Client: The target is a DUF2750 domain-containing protein, with this sequence: MKINIQEIENVSKLNPFDRYNYFIKKLADFEIFYTLKNENDNYVISELENHQLFPIWNFKEFAELCLIDEWKNYKITELSLDDFQDEIIDLISNENYLLNVFPVGLKTGFVVDLEEFIHDLKEELDKY

The starting nanobody is: EVQLVESGGGLVQAGGSLRLSCVASGITDPIKNMAWYRQPPGNERDWVATILYDITSYADSVKGRFTVSRDNAKNTLYLQMNSLEPEDTATYYCWDTYRKIWGQGTLVTVSS

A model of the two together, with the target as the first chain:
């Protein structure tokens, strides 16, 4: 799935909650999202204020904007909603990660726990 | 039923400080992902700050001057506003992003 440069610019300027809503709608519609893996094929986890954050994006182009400096060599990894249910829920739950939804450059995304994220996603899916 | 009630607004001179409170009632679990918004007179409601656990985020216009915090024992969200400017004049609302409920708002007026 591709988006044009104008949409990238417009969405990237939204506040964290509005980017979160954009993410939820796109995930429910396309059932695909992206995260990062390191060279050892482990999911990339960042840390902020003593919390461990699992980053996610709805388009590859947004994740590419974050591949700078120490993140330059990380691998963008596509995941489906089936992958989320079969693997990611358990990973996040067992490690007590929070989701970092749609970070942009140096701006933190919307930080949300697994329960709240699933609730919002289920509400959006029920619209289809 | 969950209700959010803001307080602490008022008239303050530029450079002054105010502390807003938002008390949540009718909840069985602690408040989680909460936010402050503000609506300047004649304008749209703008995002101010968000707090989840200990992680805070701020709009550029208030960063360094405002601090959001939470007291889970009291189910209360706070907004400490320092170095207030006339442009901070607005009705301030707390927002529970999970339950999708707004408080009634509290008016802050910053005079020059």
């Amino acid at each position: 799935m591709k988006i044009n440069i104008q949409e990238i610019e417009n969405v990237s300027k939204l506040n964290p909650f509005d980017r979160y809503n954009y993410f939820i709608k796109k995930l429910a519609d396309f059932e695909i999202f992206y995260t990062l893996k390191n060279e050892n094929d482990n999911y990339v986890i960042s840390e902020l204020e003593n919390h461990q954050l699992f980053p996610i994006w709805n388009f590859k182009e947004f994740a590419e904007l974050c591949l700078i400096d120490e993140w330059k060599n990380y691998k963008i990894t596509e995941l489906s909603l089936d992958d989320f249910q079969d693997e990611i829920i358990d990973l996040i739950s067992n490690e007590n990660y929070l989701l970092n939804v749609f970070p942009v450059g140096l701006k933190t995304g919307f930080v949300v726990d697994l329960e709240e994220f699933i609730h919002d996603l289920k509400e959006e899916l029920d619209k289809y | 039923e969950v209700q959010l009630v803001e307080s602490g607004g008022g008239l303050v001179q530029a450079g002054g400080s105010l502390r807003l409170s938002c008390v949540a009632s009718g909840i069985t679990d602690p408040i989680k992902n909460m936010a402050w918004y503000r609506q300047p007179p004649g304008n749209e409601r703008d995002w101010v700050a968000t707090i989840l656990y200990d992680i805070t985020s701020y709009a550029d216009s208030v960063k360094g001057r405002f601090t959001v915090s939470r007291d889970n024992a009291k189910n209360t969200l706070y907004l400490q506003m320092n170095s207030l400017e006339p442009e901070d004049t607005a009705t301030y609302y707390c927002w529970d992003t999970y339950r999708k409920i707004w408080g009634q708002g509290t008016l802050v007026t910053v005079s020059s």

Consultant: Every structure and effect here is computed, by comparing predicted interfaces, and none is measured.

Client: Numbering sequentially along each chain, the first step is L52F/D54V in the binder's CDR2. What happens?

Consultant: Predicted affinity decreases sharply. Originally, L52 rests against target V111, while D54 only grazes target E49 and H51. The variant cannot be placed reliably, so it has no contacts to interpret, and this step alone cannot separate the substitutions. The starting design remains the template, the best design so far.

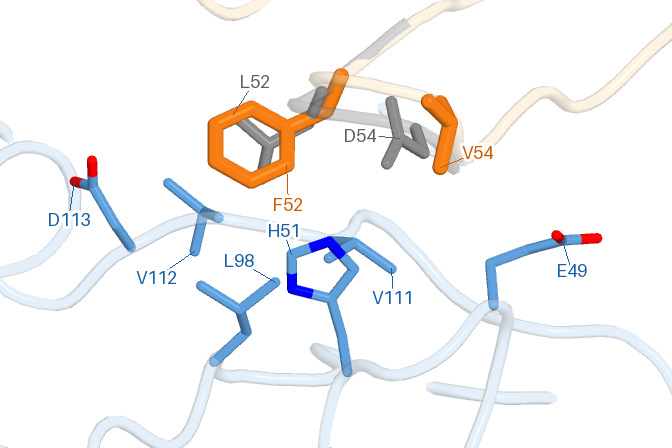
L52F/D54V near target E49, H51, L98 and V111 to D113, with old side chains gray, new ones orange and target residues blue. The close-ups each come from a single predicted structure, whose polar contacts are dashed; a bond that most other predictions lack is treated as absent in the text.

Client: What about L52F alone?

Consultant: It is predicted to stabilize the complex and enters the template. The ring extends beyond target V111 to L98, V112 and D113. That broader packing presumably outweighs the costs: binder Y53 loses its hydrogen bond to target D113, I55 leaves target E49, and D54 sits close to that like-charged glutamate. It also implicates D54V in the previous result.

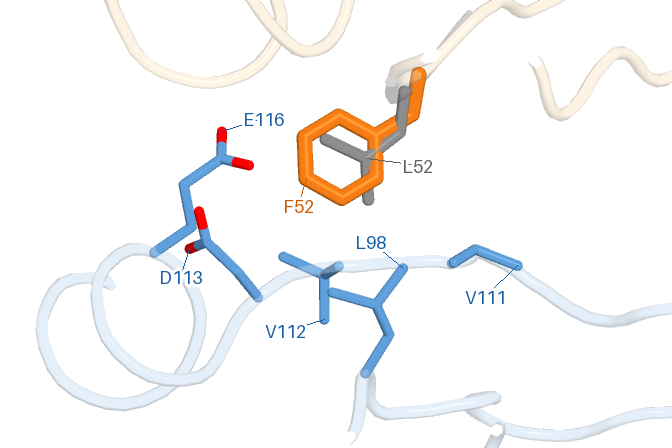
L52F with target L98, V111, V112, D113 and E116.

Client: How does I55V, also in CDR2, fare?

Consultant: The calculation strongly disfavors it. Isoleucine packs against target L48, H51 and V111, whereas valine, one carbon shorter, misses H51. The salt bridge from binder D60 to target K107 also goes, as does the packing of binder K100 on target F17, suggesting a wider shift. I55 stays.

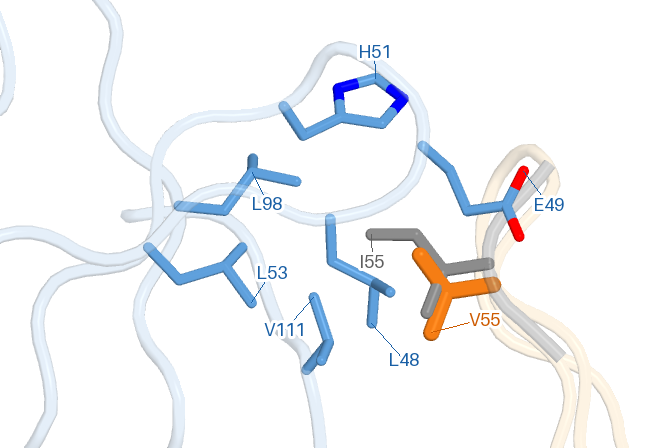
I55V with target L48, E49, H51, L53, L98 and V111.

Client: And Y53H/I55V together?

Consultant: Predicted affinity decreases, though less than with I55V alone, and the template stands. Binder Y53 lies against target H51 and L98, while the smaller histidine only brushes H51. Here V55 keeps the same partners as isoleucine, H51 included, which may soften the loss.

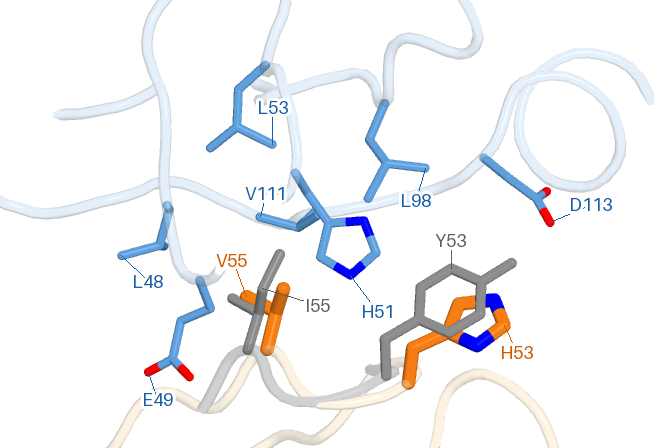
Y53H/I55V with target L48, H51, L98, V111 and D113.

Client: What does T50L do in the same loop?

Consultant: Predicted affinity is essentially unchanged, so T50 is kept. Threonine hardly reaches target F110, while leucine packs against both F110 and P16. Binder D54 also escapes the like charge of target E49, but K100 loses its contact with target F17. The gains and the loss may simply cancel.

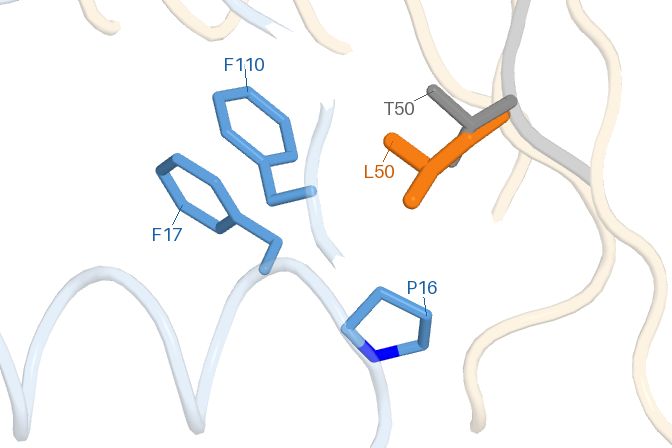
T50L with target P16, F17 and F110.

Client: In CDR3, what is the effect of Y98D?

Consultant: It is predicted to destabilize the complex severely and is dropped. Tyrosine lies against E116 and H119 on a target helix. No dependable pose emerges for the variant, but aspartate would remove the ring's broad surface and bring negative charge to an already acidic patch, either of which could matter.

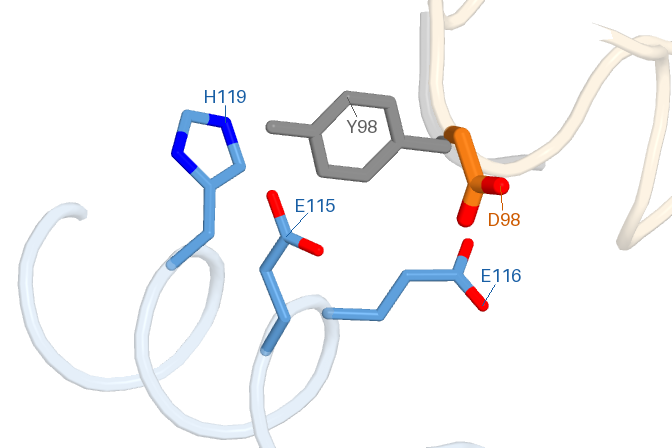
Y98D, laid onto the template's pose, with target E115, E116 and H119.

Client: How about T50M/I55M in CDR2?

Consultant: Predicted affinity decreases steeply, leaving the template as it is. Binder T50 only skims target F110, while I55 nestles against target L48, H51 and V111. The variant's position is too uncertain to read. Flexible methionine may fit that patch less well than branched isoleucine, but neither substitution is isolated.

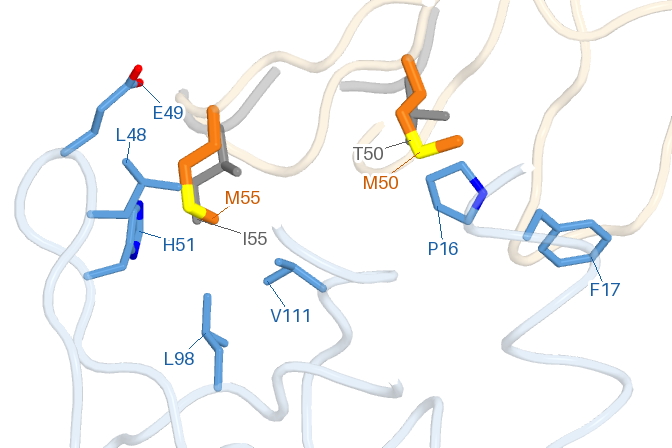
T50M/I55M with target P16, F17, L48, H51 and V111.

Client: What comes of N33F in CDR1?

Consultant: It is heavily disfavored by the calculation, so N33 remains. Asparagine packs against target F110 and hydrogen-bonds to the backbone of target V111. The variant has no trustworthy pose. A phenyl ring cannot make that bond and may also be too large for the space.

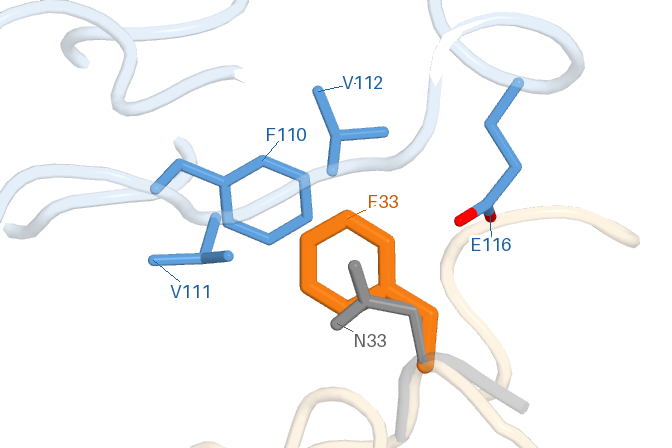
N33F, laid onto the template's pose, with target F110, V111, V112 and E116.

Client: And S57D in CDR2?

Consultant: Predicted affinity increases, and D57 joins F52 in the template. Serine has no consistent target partner, and aspartate only grazes target P16 and T108. Binder I55 regains its contact with target E49, but these small changes do not clearly explain the improvement.

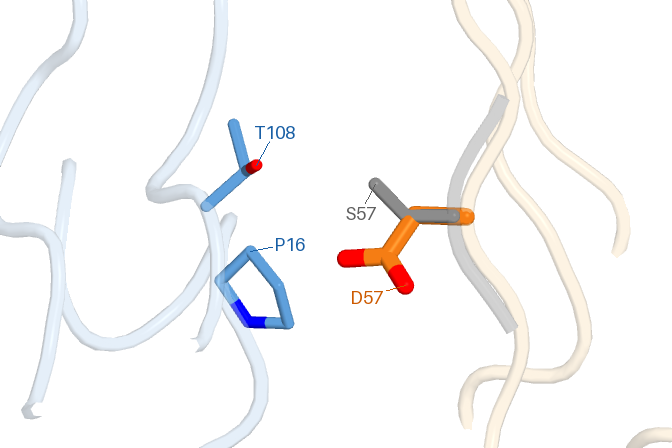
S57D with target P16 and T108.

Client: What about F52L/W95L, spanning CDR2 and CDR3?

Consultant: The calculation favors the pair, and both are carried forward. Back as leucine, binder position 52 keeps target V111 and V112 but gives up L98 and D113. Binder L95 packs against target F17, which tryptophan scarcely reaches.

Binder N33 gains a hydrogen bond to target E116 and Y53 recovers its bond to target D113, although I55 leaves target E49 again. The smaller side chains may let the surfaces settle together better, but neither can take the credit alone.

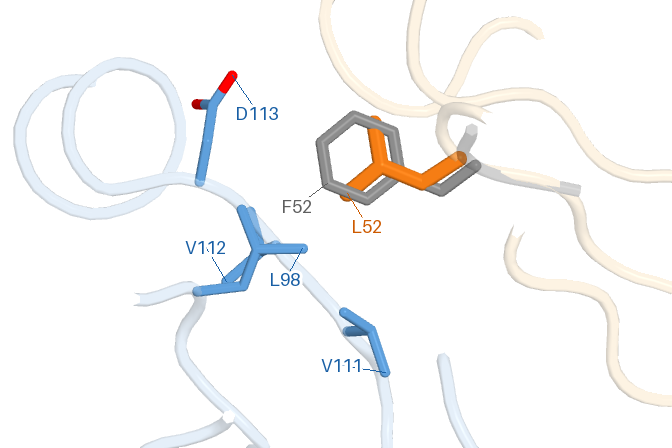
The F52L substitution with target L98, V111, V112 and D113.

Client: Where does L52S lead?

Consultant: To a large decrease in predicted affinity, so leucine stays. Serine retains target V111 but loses V112. Binder K32 also loses its salt bridge to target E115, and N33 its bond to the target V111 backbone. Binder T50 gains packing on target F110 and D54 moves clear of target E49, but K63 approaches the like-charged target K107. Hydrophobic bulk at position 52 seems to support the surrounding polar contacts.

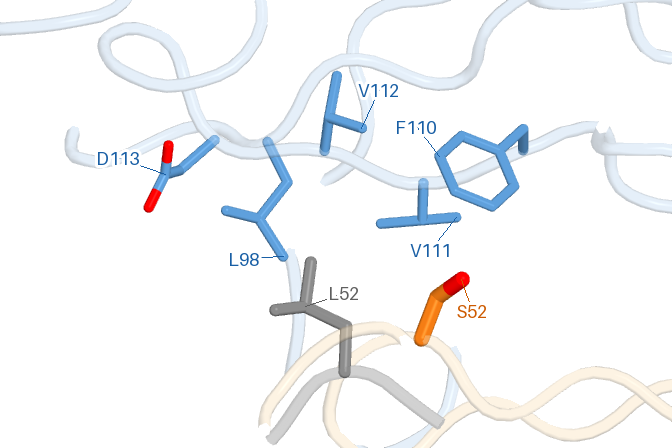
L52S with target L98 and F110 to D113.

Client: How does N33W/K100R, in CDR1 and CDR3, compare?

Consultant: It is predicted to destabilize the complex greatly and is not kept. In the template, N33 packs on target F110 and bonds to E116 and the V111 backbone, while K100 touches target F17 and pairs with D120. No reliable pose is found for the variant. Given N33F, the bulky tryptophan is the likelier cause, though that is an inference.

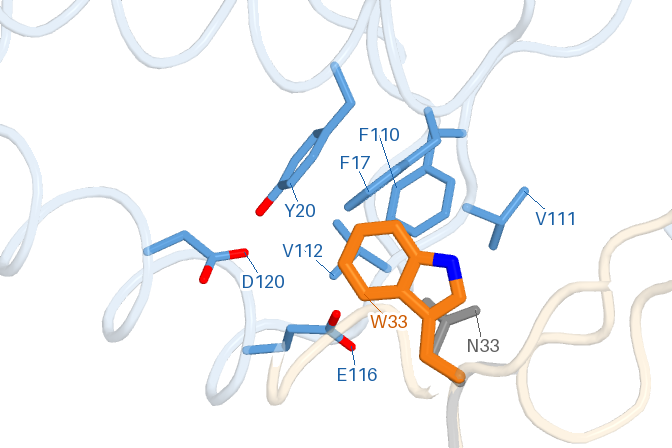
N33W, laid onto the template's pose, with target F110, V111, V112 and E116.

Client: And N33V/D54H?

Consultant: The calculation strongly disfavors this pair, and the template is unchanged. Binder D54, although near the negative charge of target E49, hydrogen-bonds to target H51. The variant's placement is unresolved, but valine cannot reproduce the side-chain hydrogen bonds of binder N33, so bulk may not be the only concern there. D54H could equally contribute.

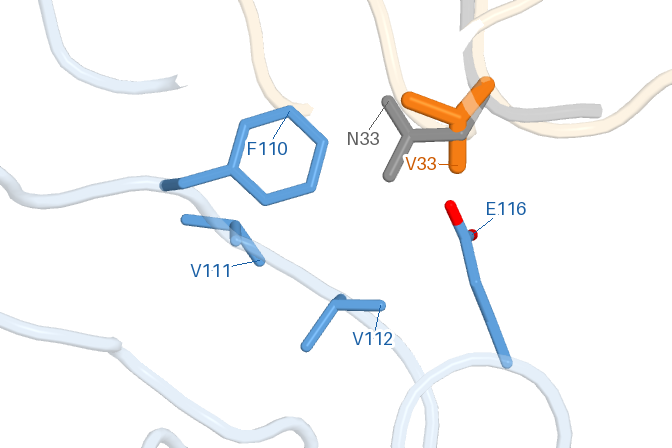
N33V, laid onto the template's pose, with target F110, V111, V112 and E116.

Client: What happens with K32H/Y53L, in CDR1 and CDR2?

Consultant: Predicted affinity decreases markedly, so neither is adopted. Lysine forms salt bridges with target D113 and E115, whereas histidine, shorter and mostly uncharged, only packs against and hydrogen-bonds to D113. Leucine keeps target H51 but loses the tyrosine's packing on L98 and its bond to D113. Both losses are plausible causes, and their shares are unknown.

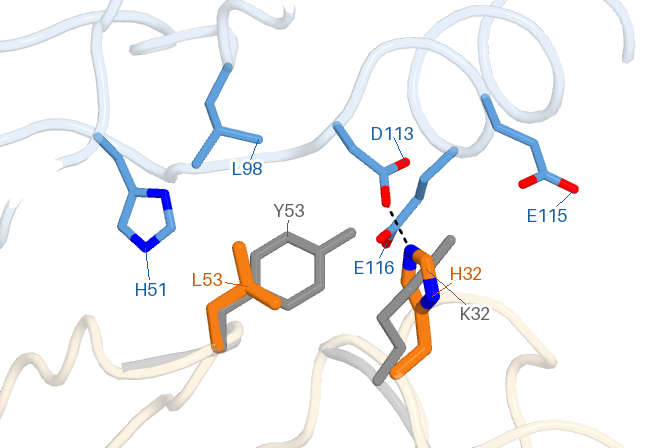
K32H/Y53L with target H51, L98, D113, E115 and E116.

Client: What about K100R by itself?

Consultant: This substitution is predicted to stabilize the complex and enters the template. Arginine preserves the packing on target F17 and the salt bridge to D120, and its broader charged tip adds a hydrogen bond to target N21. That apparently outweighs a lost bond between binder T97 and target E116. It also points to N33W as the trouble in the earlier pair.

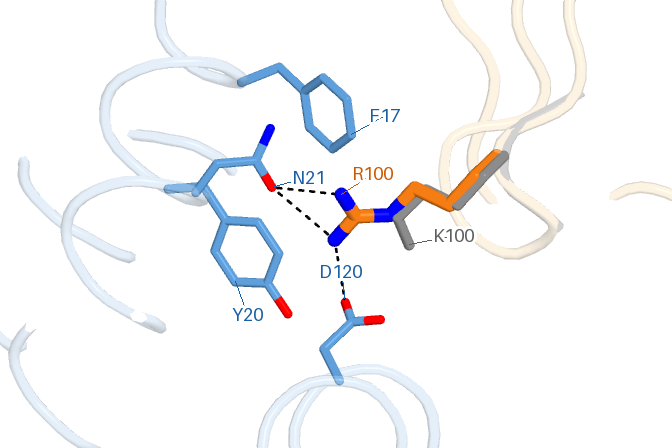
K100R with target F17, Y20, N21 and D120.

Client: And L52M/R100W?

Consultant: A large decrease in predicted affinity follows, and the template stands. Methionine keeps target V111 but trades V112 for F110. Tryptophan packs against target F17 and N21, without the bond to N21 or the salt bridge to D120.

Binder Y53 gains contacts along target V111 to D113, but K32 loses its bridge to target E115, N33 its bond to target E116, and I55 its contact with target H51. The added packing seems a poor exchange for the polar contacts, though the substitutions cannot be separated.

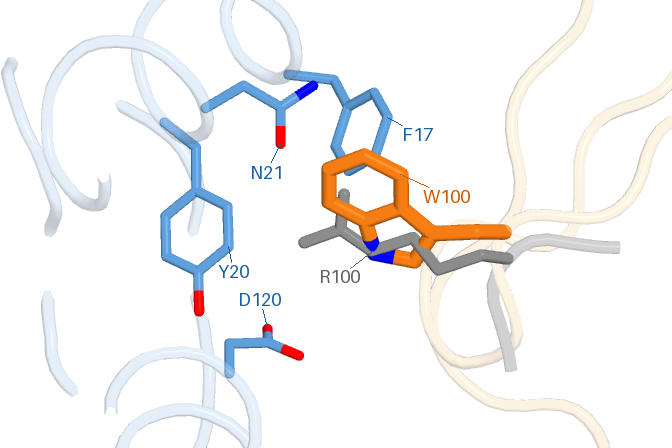
The R100W substitution with target F17, Y20, N21 and D120.

Client: Which design is best overall?

Consultant: The one carrying S57D/W95L/K100R, with position 52 back at leucine. Its modelled interface is confident, and its predicted affinity is far above that of the start. Its sequence is: EVQLVESGGGLVQAGGSLRLSCVASGITDPIKNMAWYRQPPGNERDWVATILYDITDYADSVKGRFTVSRDNAKNTLYLQMNSLEPEDTATYYCLDTYRRIWGQGTLVTVSS

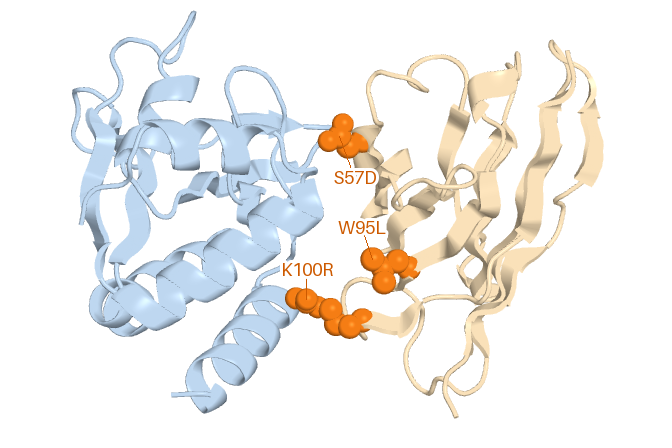
The final complex, with the target pale blue, the binder pale orange and side chains that differ from the start as orange spheres.

Client: So what does this target want from a binder?

Consultant: The predictions favor well-fitted hydrophobic packing flanked by positive charges. In CDR2, position 52 suits leucine or, depending on context, phenylalanine against target V111 and V112. Binder Y53 lies on target H51 and L98 while bonding to D113, and I55 covers target L48, H51 and V111. In CDR3, L95 and T97 meet target F17, and Y98 lays its ring along the target helix at E116 and H119.

For the acidic residues, the calculation favors long, positive side chains: binder K32 toward target D113 and E115, and R100 toward target D120 and N21. Position 33 suits a small, polar asparagine that bonds to the target's V111 backbone and E116. Binder D57 is favored without a clear reason. In the framework, Y37 and W47 meet target N15 and D60 pairs with target K107, though these positions are untested.

The predictions argue against serine at binder position 52, valine at 55, large rings at 33 and aspartate at 98. With less certainty, because the evidence comes from paired substitutions, they also discourage replacing Y53 or D54, or removing the positive charge at 32 or 100.